Student: The target is an LPS-assembly lipoprotein from Rhodospirillales, and the site lies along its strands and neighboring loops.

Target sequence: MPRTPSTPLASGLHRLAAAWVLGAALALGGCGFQPMYGSHSTSAEAENLLGSVAIGPIGKDRTAQILRNDLIDKISAGRSAQNPRFRLDVQLETIELGGLIQTDSSITRYTVTMRGKISLVDLGSGQMVMNELARATTAYNVPQSEYGAIAAQQDAYRRASGQLADEIRSRIASYLETRPRN

Starting nanobody: EVQLVESGGGLVQPGRSLTLSCAASGFTIDDNVLGWYRQAPGKQRELVAAIFERITEYADSVKGRFTISRDNAKNSIYLQMNSLRPEDTALYYCAIWPTGFGILRVGDPPSYWGQGTQVTVSS

This is the structural model for those sequences.
Amino acid sequence: MPRTPSTPLASGLHRLAAAWVLGAALALGGCGFQPMYGSHSTSAEAENLLGSVAIGPIGKDRTAQILRNDLIDKISAGRSAQNPRFRLDVQLETIELGGLIQTDSSITRYTVTMRGKISLVDLGSGQMVMNELARATTAYNVPQSEYGAIAAQQDAYRRASGQLADEIRSRIASYLETRPRN
Amino acid sequence: EVQLVESGGGLVQPGRSLTLSCAASGFTIDDNVLGWYRQAPGKQRELVAAIFERITEYADSVKGRFTISRDNAKNSIYLQMNSLRPEDTALYYCAIWPTGFGILRVGDPPSYWGQGTQVTVSS
């Protein structure tokens, strides 16, 4: 009964250890590309610098108001009001393409594209350090009621604005992470 | 001056195909909304297809049969029309909505369109 084969037990431990090493190696190999395509953590320094970005006026139409509010919420969050280091300017266009159009003006769906020409200005140097075009696209169905059509449009504007604001924040954060420092 | 010249119309049998072309001059078609209208006799014009960048929209009556495309290098707009039906008989116009300001809705009248090219589908 005390014939515990130490060698077979040690042999089993080697096989288990080898399996763990192979499993860890496979996990490491599989993770190599995910961080480059997926979500990117913003450093604490970049988060503080995002709070130093002032959002310039965008325009007076409804989509410009929605986007400016989203940018303030996602970038400034009340942190940039005192001493901005950067100013974000956005020139916004909103294009709606109708899906079905008849001579009686019956449209059943719209595709909404918001595109923004964005400029980031370093207020210390006065130089424009970012000049890019960003876009987001969504769609909505047009219900028959007038109030339903307005609500569907406003919801699509909010969705497109949120997506565009997320992309703009991501680009600014990426610039702030990698910007030249002297 | 802005000019839009449509071509490629004609008389065809039901079930056949045509490709319409629209050559633009006096401006570039880049970054604008482009489309095709048609007008049957005694009817108002109706939007058939529109394109902005890579996003396309179609009237339900032509979806799956018609394809709008653009060639920015040739400053030209195309409409490929497959499986043509007698109800597709109309004068076809290409159309442009210039971008650059606020909100643009494609359902509003375009800023430019041409004289049109006739498509007739009959046996």

How should I read the results?

Tutor: Structures and binding effects alike are computed from modelled interfaces, not measured. Numbering is sequential along each chain, without an antibody scheme. The starting nanobody, our current lead, pairs its CDR3 backbone with the target strand around Thr94 and Glu96.

Student: What comes of glycine in place of its Asp31, leucine in place of Phe52, valine in place of Glu57 and isoleucine in place of Val106?

Tutor: Computed binding goes down. Salt bridges to target Arg115 and Arg109 disappear, as does a backbone bond to target Gly98, though no single loss can be blamed.

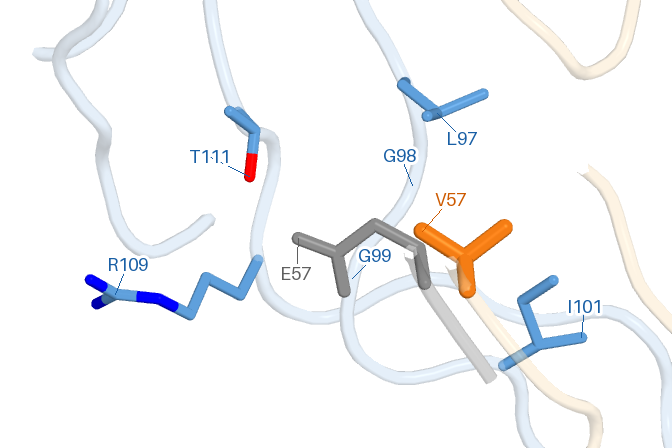
Valine (orange) in place of Glu57 (gray), with target Leu97 and Arg109 (blue). Here and below, any dashes link polar atoms that lie close in one sampled model; the discussion ignores those that don't recur across predictions.

Student: And tyrosine in place of Glu53, with proline in place of Arg105?

Tutor: That ranks far lower, with no reliable placement. The original residues form salt bridges with target Arg115, Arg135 and Glu96, which neutral replacements cannot make.

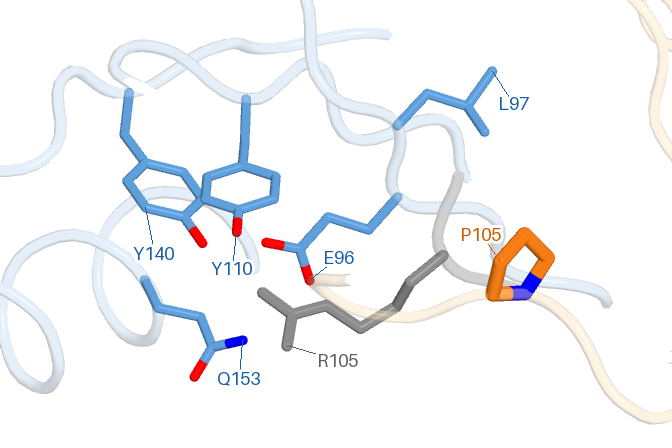
Proline in place of Arg105, with target Glu96 and Tyr140.

Student: Glycine in place of Asp31, glutamine in place of Asn32, valine in place of Phe52 and isoleucine in place of Glu57?

Tutor: It is a poorer predicted binder. Positions 31 and 57 lose their salt bridges, and the small valine reaches target Ile95 but no longer Thr113 or Arg115.

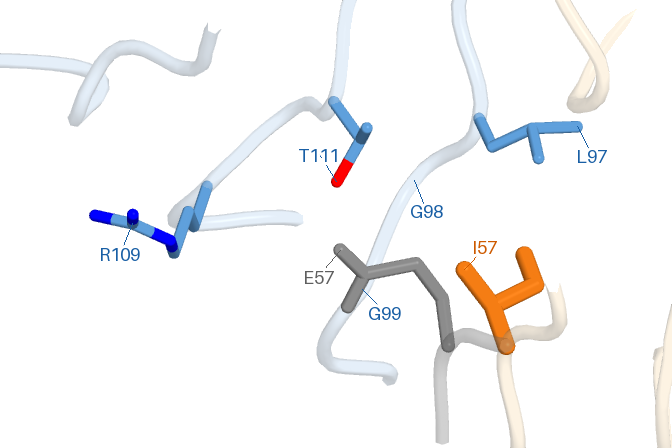
Isoleucine in place of Glu57, with target Leu97 and Arg109.

Student: What about tryptophan in place of Phe52 and tyrosine in place of Glu57?

Tutor: The modelled interface deteriorates sharply, leaving the pose uncertain. Larger side chains may crowd the target strand around Ile95 and Leu97.

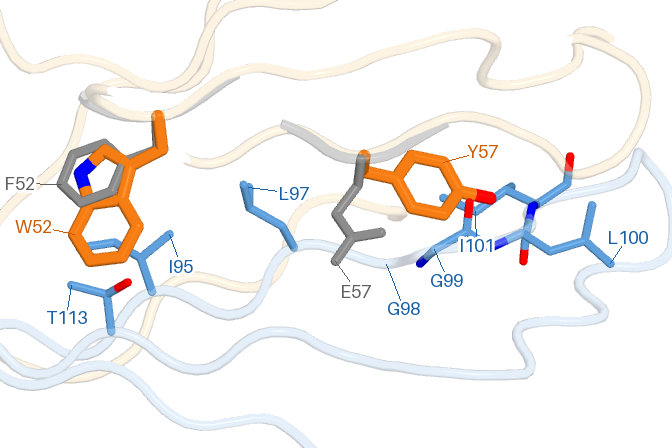
Tryptophan 52 and tyrosine 57, overlaid on the earlier pose, with target Ile95 and Leu97.

Student: Phenylalanine in place of both Asp31 and Gly100, and arginine in place of both Glu53 and Gly102?

Tutor: This is computed to be very unfavorable, and no convincing complex forms. Target Arg115 loses its acidic partners, while bulk replacing the glycines may obstruct their backbone bonds.

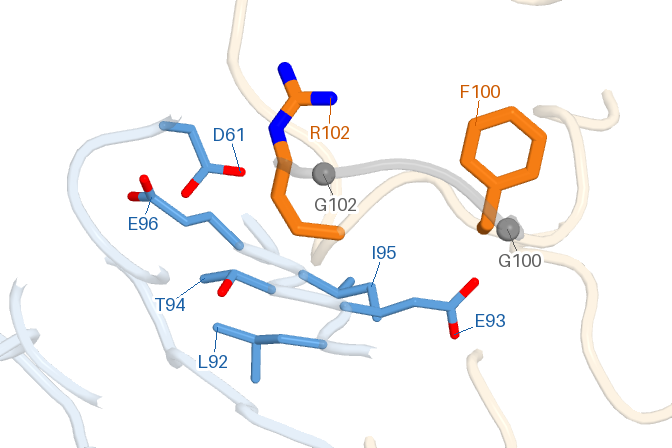
Arginine 102 and phenylalanine 100, overlaid on the earlier pose, with target Glu93 and Thr94.

Student: Alanine in place of Glu57, valine in place of both Thr99 and Phe101, and proline in place of Val106?

Tutor: Computed binding drops steeply, without a settled pose. Binder Val106 pairs with the target backbone, so proline, lacking an amide hydrogen, is a plausible culprit.

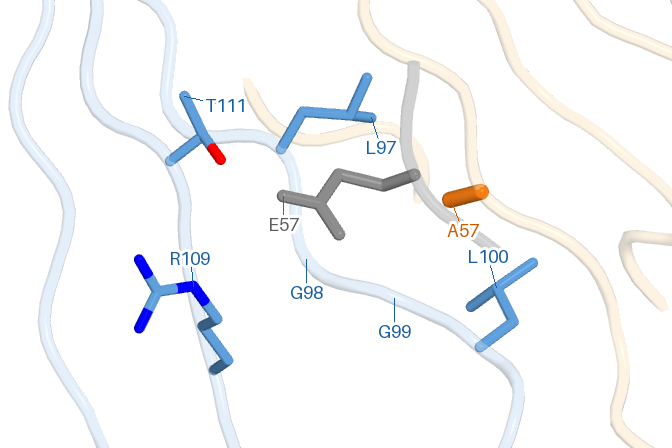
Alanine in place of Glu57, with target Leu97 and Arg109.

Student: How about glutamine in place of Phe52 and asparagine in place of Glu57?

Tutor: The pair ranks much lower and cannot be placed reliably. Polar amides probably cover the target's hydrophobic Ile95 and Leu97 poorly.

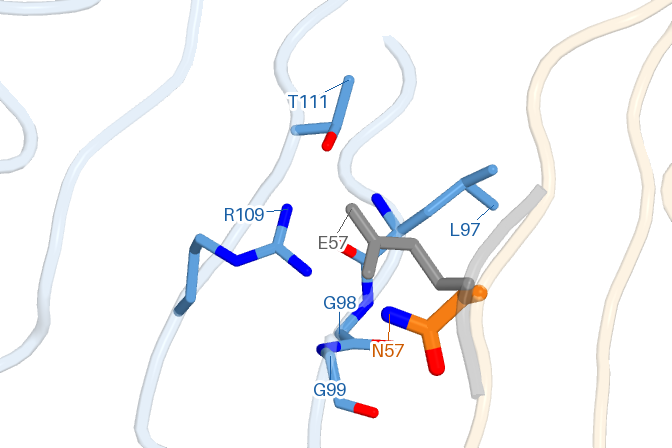
Asparagine in place of Glu57, overlaid on the earlier pose, with target Leu97 and Arg109.

Student: And isoleucine in place of Glu57, with proline in place of Phe101?

Tutor: This is a far better predicted binder and becomes the current lead. Isoleucine gives up the salt bridge to target Arg109 but offers a nonpolar surface to Leu97, Gly98 and Gly99. Proline meets target Gln91, whereas phenylalanine had no steady partner, and may stiffen CDR3. The same isoleucine appears in an earlier losing round, and neither mutation is tested alone.

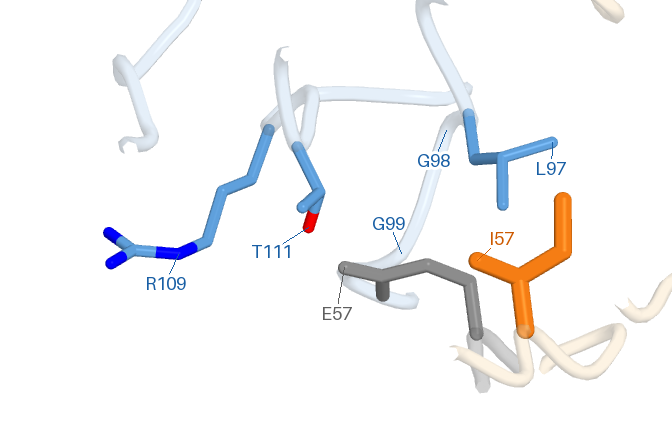
Isoleucine in place of Glu57, with target Leu97, Gly98 and Gly99.

Student: From there, tyrosine in place of Phe52 and valine in place of Ile57?

Tutor: The modelled interface deteriorates. Valine keeps isoleucine's contacts, but the ring at 52 loses target Leu97 and Arg115, and binder Glu53 loses its bridge to that arginine. The added hydroxyl may fit awkwardly.

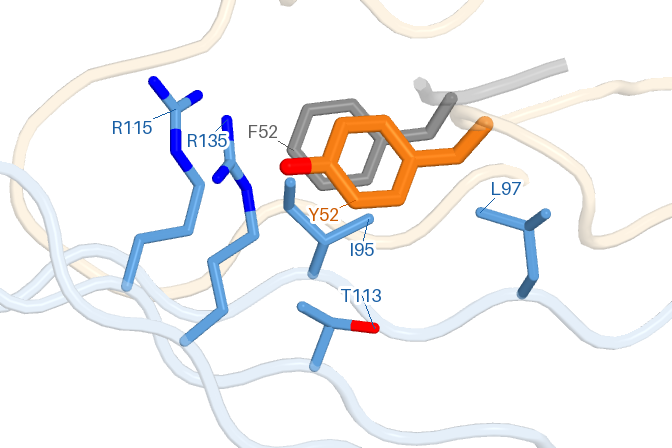
Tyrosine in place of Phe52, with target Ile95 and Arg115.

Student: Methionine in place of Phe52 and lysine in place of Ile55?

Tutor: Computed binding goes far down. Methionine retains only target Ile95. Lysine still lies against target Leu97 and Thr111, but its charge may be unwelcome near the target's arginines.

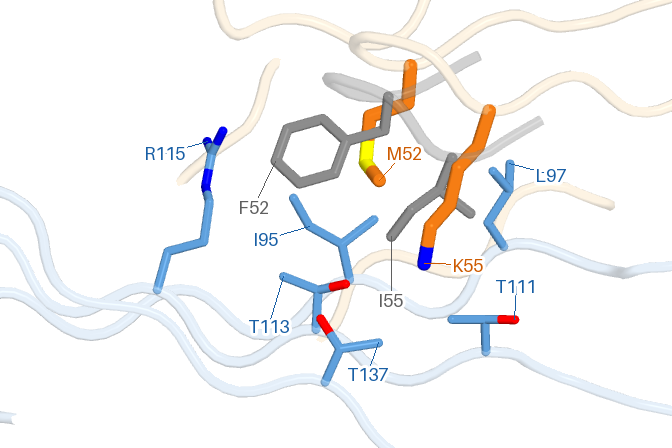
Methionine 52 and lysine 55, with target Ile95, Leu97 and Thr111.

Student: Asparagine in place of Ile57, serine in place of Thr99, valine in place of Gly102 and proline in place of Val106?

Tutor: It is a much poorer predicted binder, with no dependable pose. Binder positions 102 and 106 both bond to the target backbone in the current lead, so disrupted strand pairing seems likely.

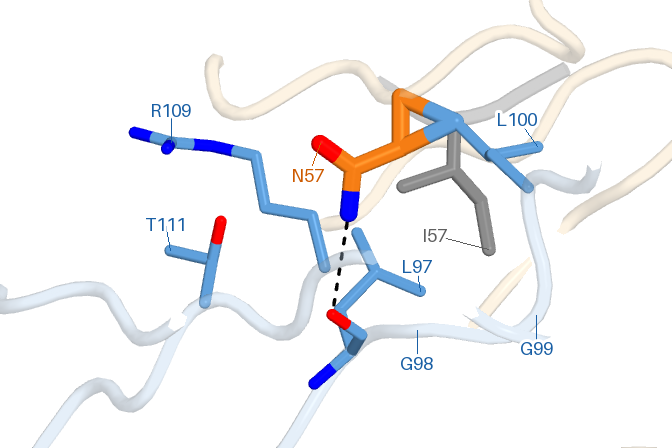
Asparagine in place of Ile57, with target Leu97 and Gly98.

Student: What follows from leucine in place of Tyr58 and tyrosine in place of Leu104?

Tutor: The design ranks far lower. Position 58 only grazed the target before. Position 104 keeps its backbone bonds but loses target Ile95, and binder Pro101 leaves target Gln91, suggesting the ring unsettles the loop.

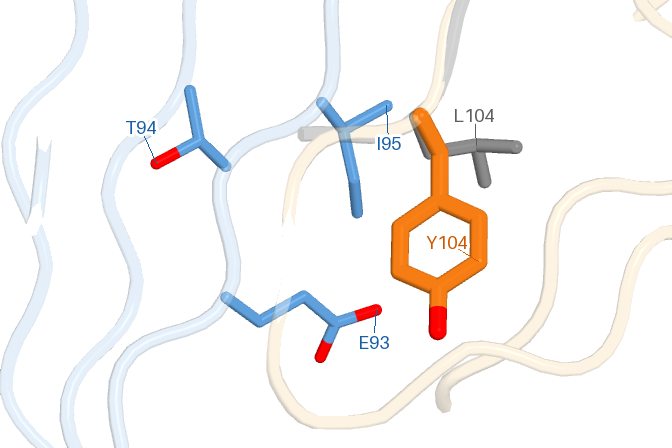
Tyrosine in place of Leu104, with the old binder overlaid on the new pose, beside target Thr94 and Ile95.

Student: Leucine in place of Phe52, and valine in place of each of Ile57, Pro98 and Thr99?

Tutor: Computed binding goes up, and all four enter the current lead. Leucine holds target Ile95 and Thr113, while Val99 trades a hydrogen bond to target Arg115 for packing against Glu93. Binder Asp60 gains a backbone bond to target Ile101. Val57 keeps that position's contacts and Val98 has no steady ones; the credit belongs to the set.

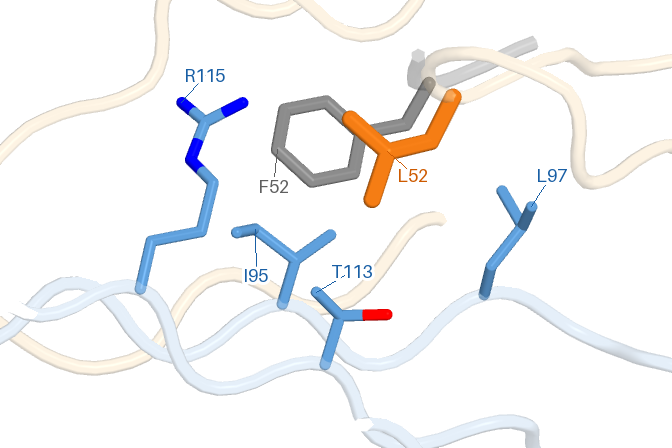
Leucine in place of Phe52, with target Ile95 and Thr113.

Student: Now glycine in place of Asp31 and isoleucine in place of Val106?

Tutor: Predicted binding is about level, so neither is kept. Binder Asp31 now holds target Arg115 only through its backbone, which glycine also does. Isoleucine additionally touches target Gly98, without evident benefit.

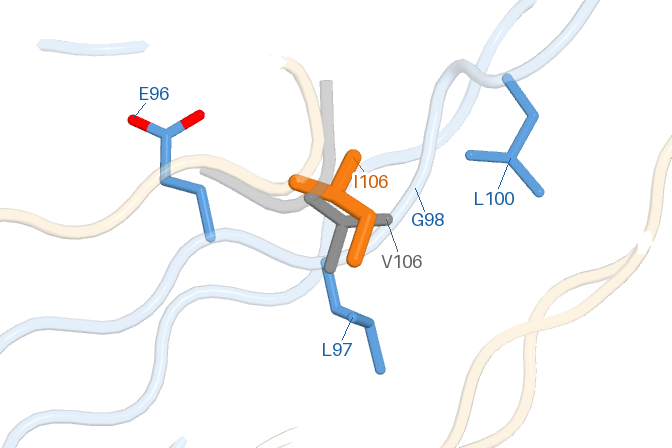
Isoleucine in place of Val106, with target Leu97 and Gly98.

Student: Isoleucine in place of Leu52, alanine in place of Val57, valine in place of Pro101 and proline in place of Val106?

Tutor: The modelled interface deteriorates greatly, and the binder shifts. Proline loses the backbone bond to target Glu96, while positions 52 and 57 let go of target Thr113 and Gly99.

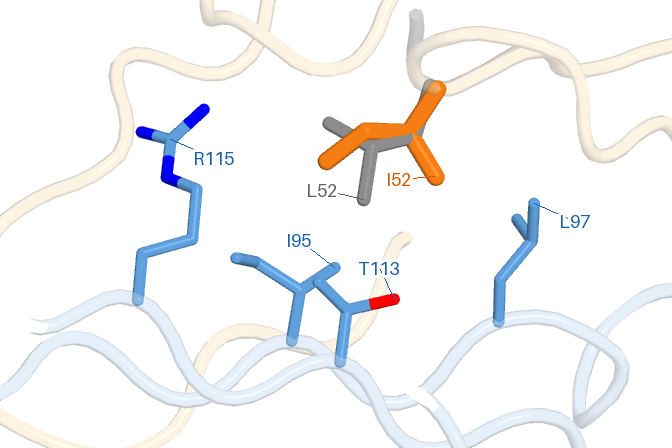
Isoleucine in place of Leu52, with target Ile95 and Thr113.

Student: Alanine in place of Val33 and asparagine in place of Leu52?

Tutor: That is computed to be strongly unfavorable, with no trustworthy placement. Both mutations remove nonpolar surface near target Ile95, which probably needs that cover.

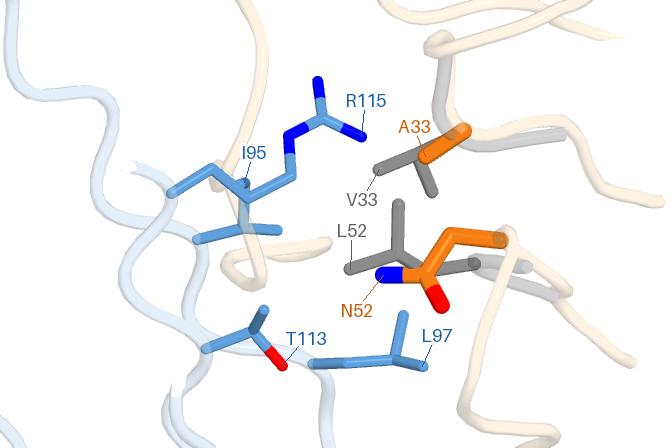
Asparagine 52 and alanine 33, overlaid on the earlier pose, with target Ile95 and Leu97.

Student: Phenylalanine in place of Leu52, with arginine in place of Pro101?

Tutor: It ranks lower. Contacts with target Arg115 return, and arginine still touches target Gln91, but binder Asp60 loses its backbone bond. Losing proline's rigidity may also matter.

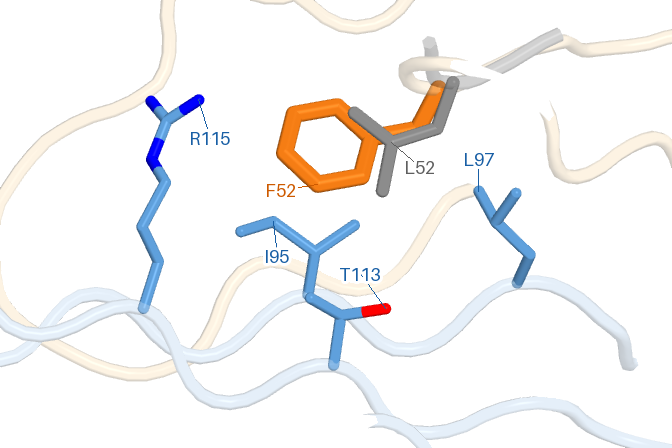
Phenylalanine in place of Leu52, with target Ile95 and Arg115.

Student: Valine in place of Pro101, isoleucine in place of Val106, serine in place of Gly107 and aspartate in place of Ser111?

Tutor: Computed binding hardly changes, and the current lead stays. Isoleucine adds target Gly98 and Leu100, perhaps offsetting lighter contact at binder position 101. Positions 107 and 111 have no steady partners.

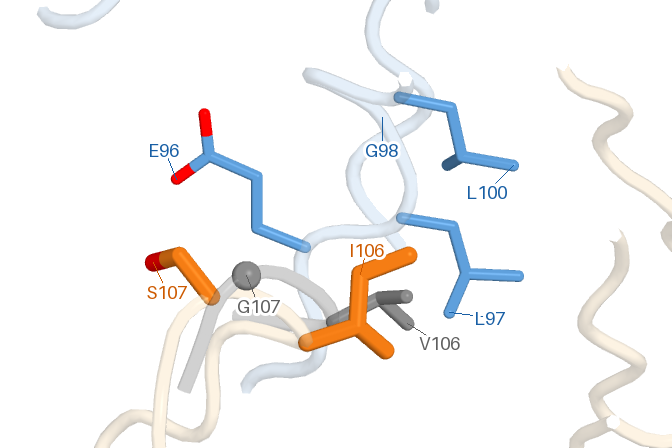
Isoleucine 106 and serine 107, with target Leu97, Gly98 and Leu100.

Student: Which design is best overall?

Tutor: The one carrying Leu52, Val57, Val98, Val99 and Pro101. It is a far better predicted binder than the start, with a confidently modelled interface.

Final sequence: EVQLVESGGGLVQPGRSLTLSCAASGFTIDDNVLGWYRQAPGKQRELVAAILERITVYADSVKGRFTISRDNAKNSIYLQMNSLRPEDTALYYCAIWVVGPGILRVGDPPSYWGQGTQVTVSS

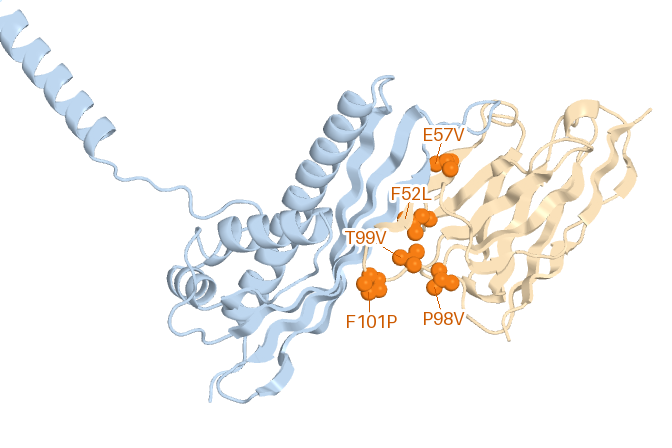
The final complex, target pale blue and binder pale orange, with side chains changed from the start as orange spheres.

Student: So what does this target want from a binder?

Tutor: The predictions favor a CDR3 whose Gly102, Leu104 and Val106 pair with the target backbone at Leu92, Thr94 and Glu96. Proline suits binder position 101, though valine is tolerated in combination, as is isoleucine at 106.

They also favor moderate nonpolar side chains at binder positions 52, 55, 57 and 99, covering target Ile95 and Leu97. Matched charges flank that patch: binder Glu53 with target Arg115 and Arg135, and binder Arg105 with target Glu96.

Because mutations come in groups, the warnings are inferences. In the binder, avoid proline at 105 or 106, bulk at 102, tyrosine at 104, lysine at 55, and polar amides or oversized rings at 52 and 57.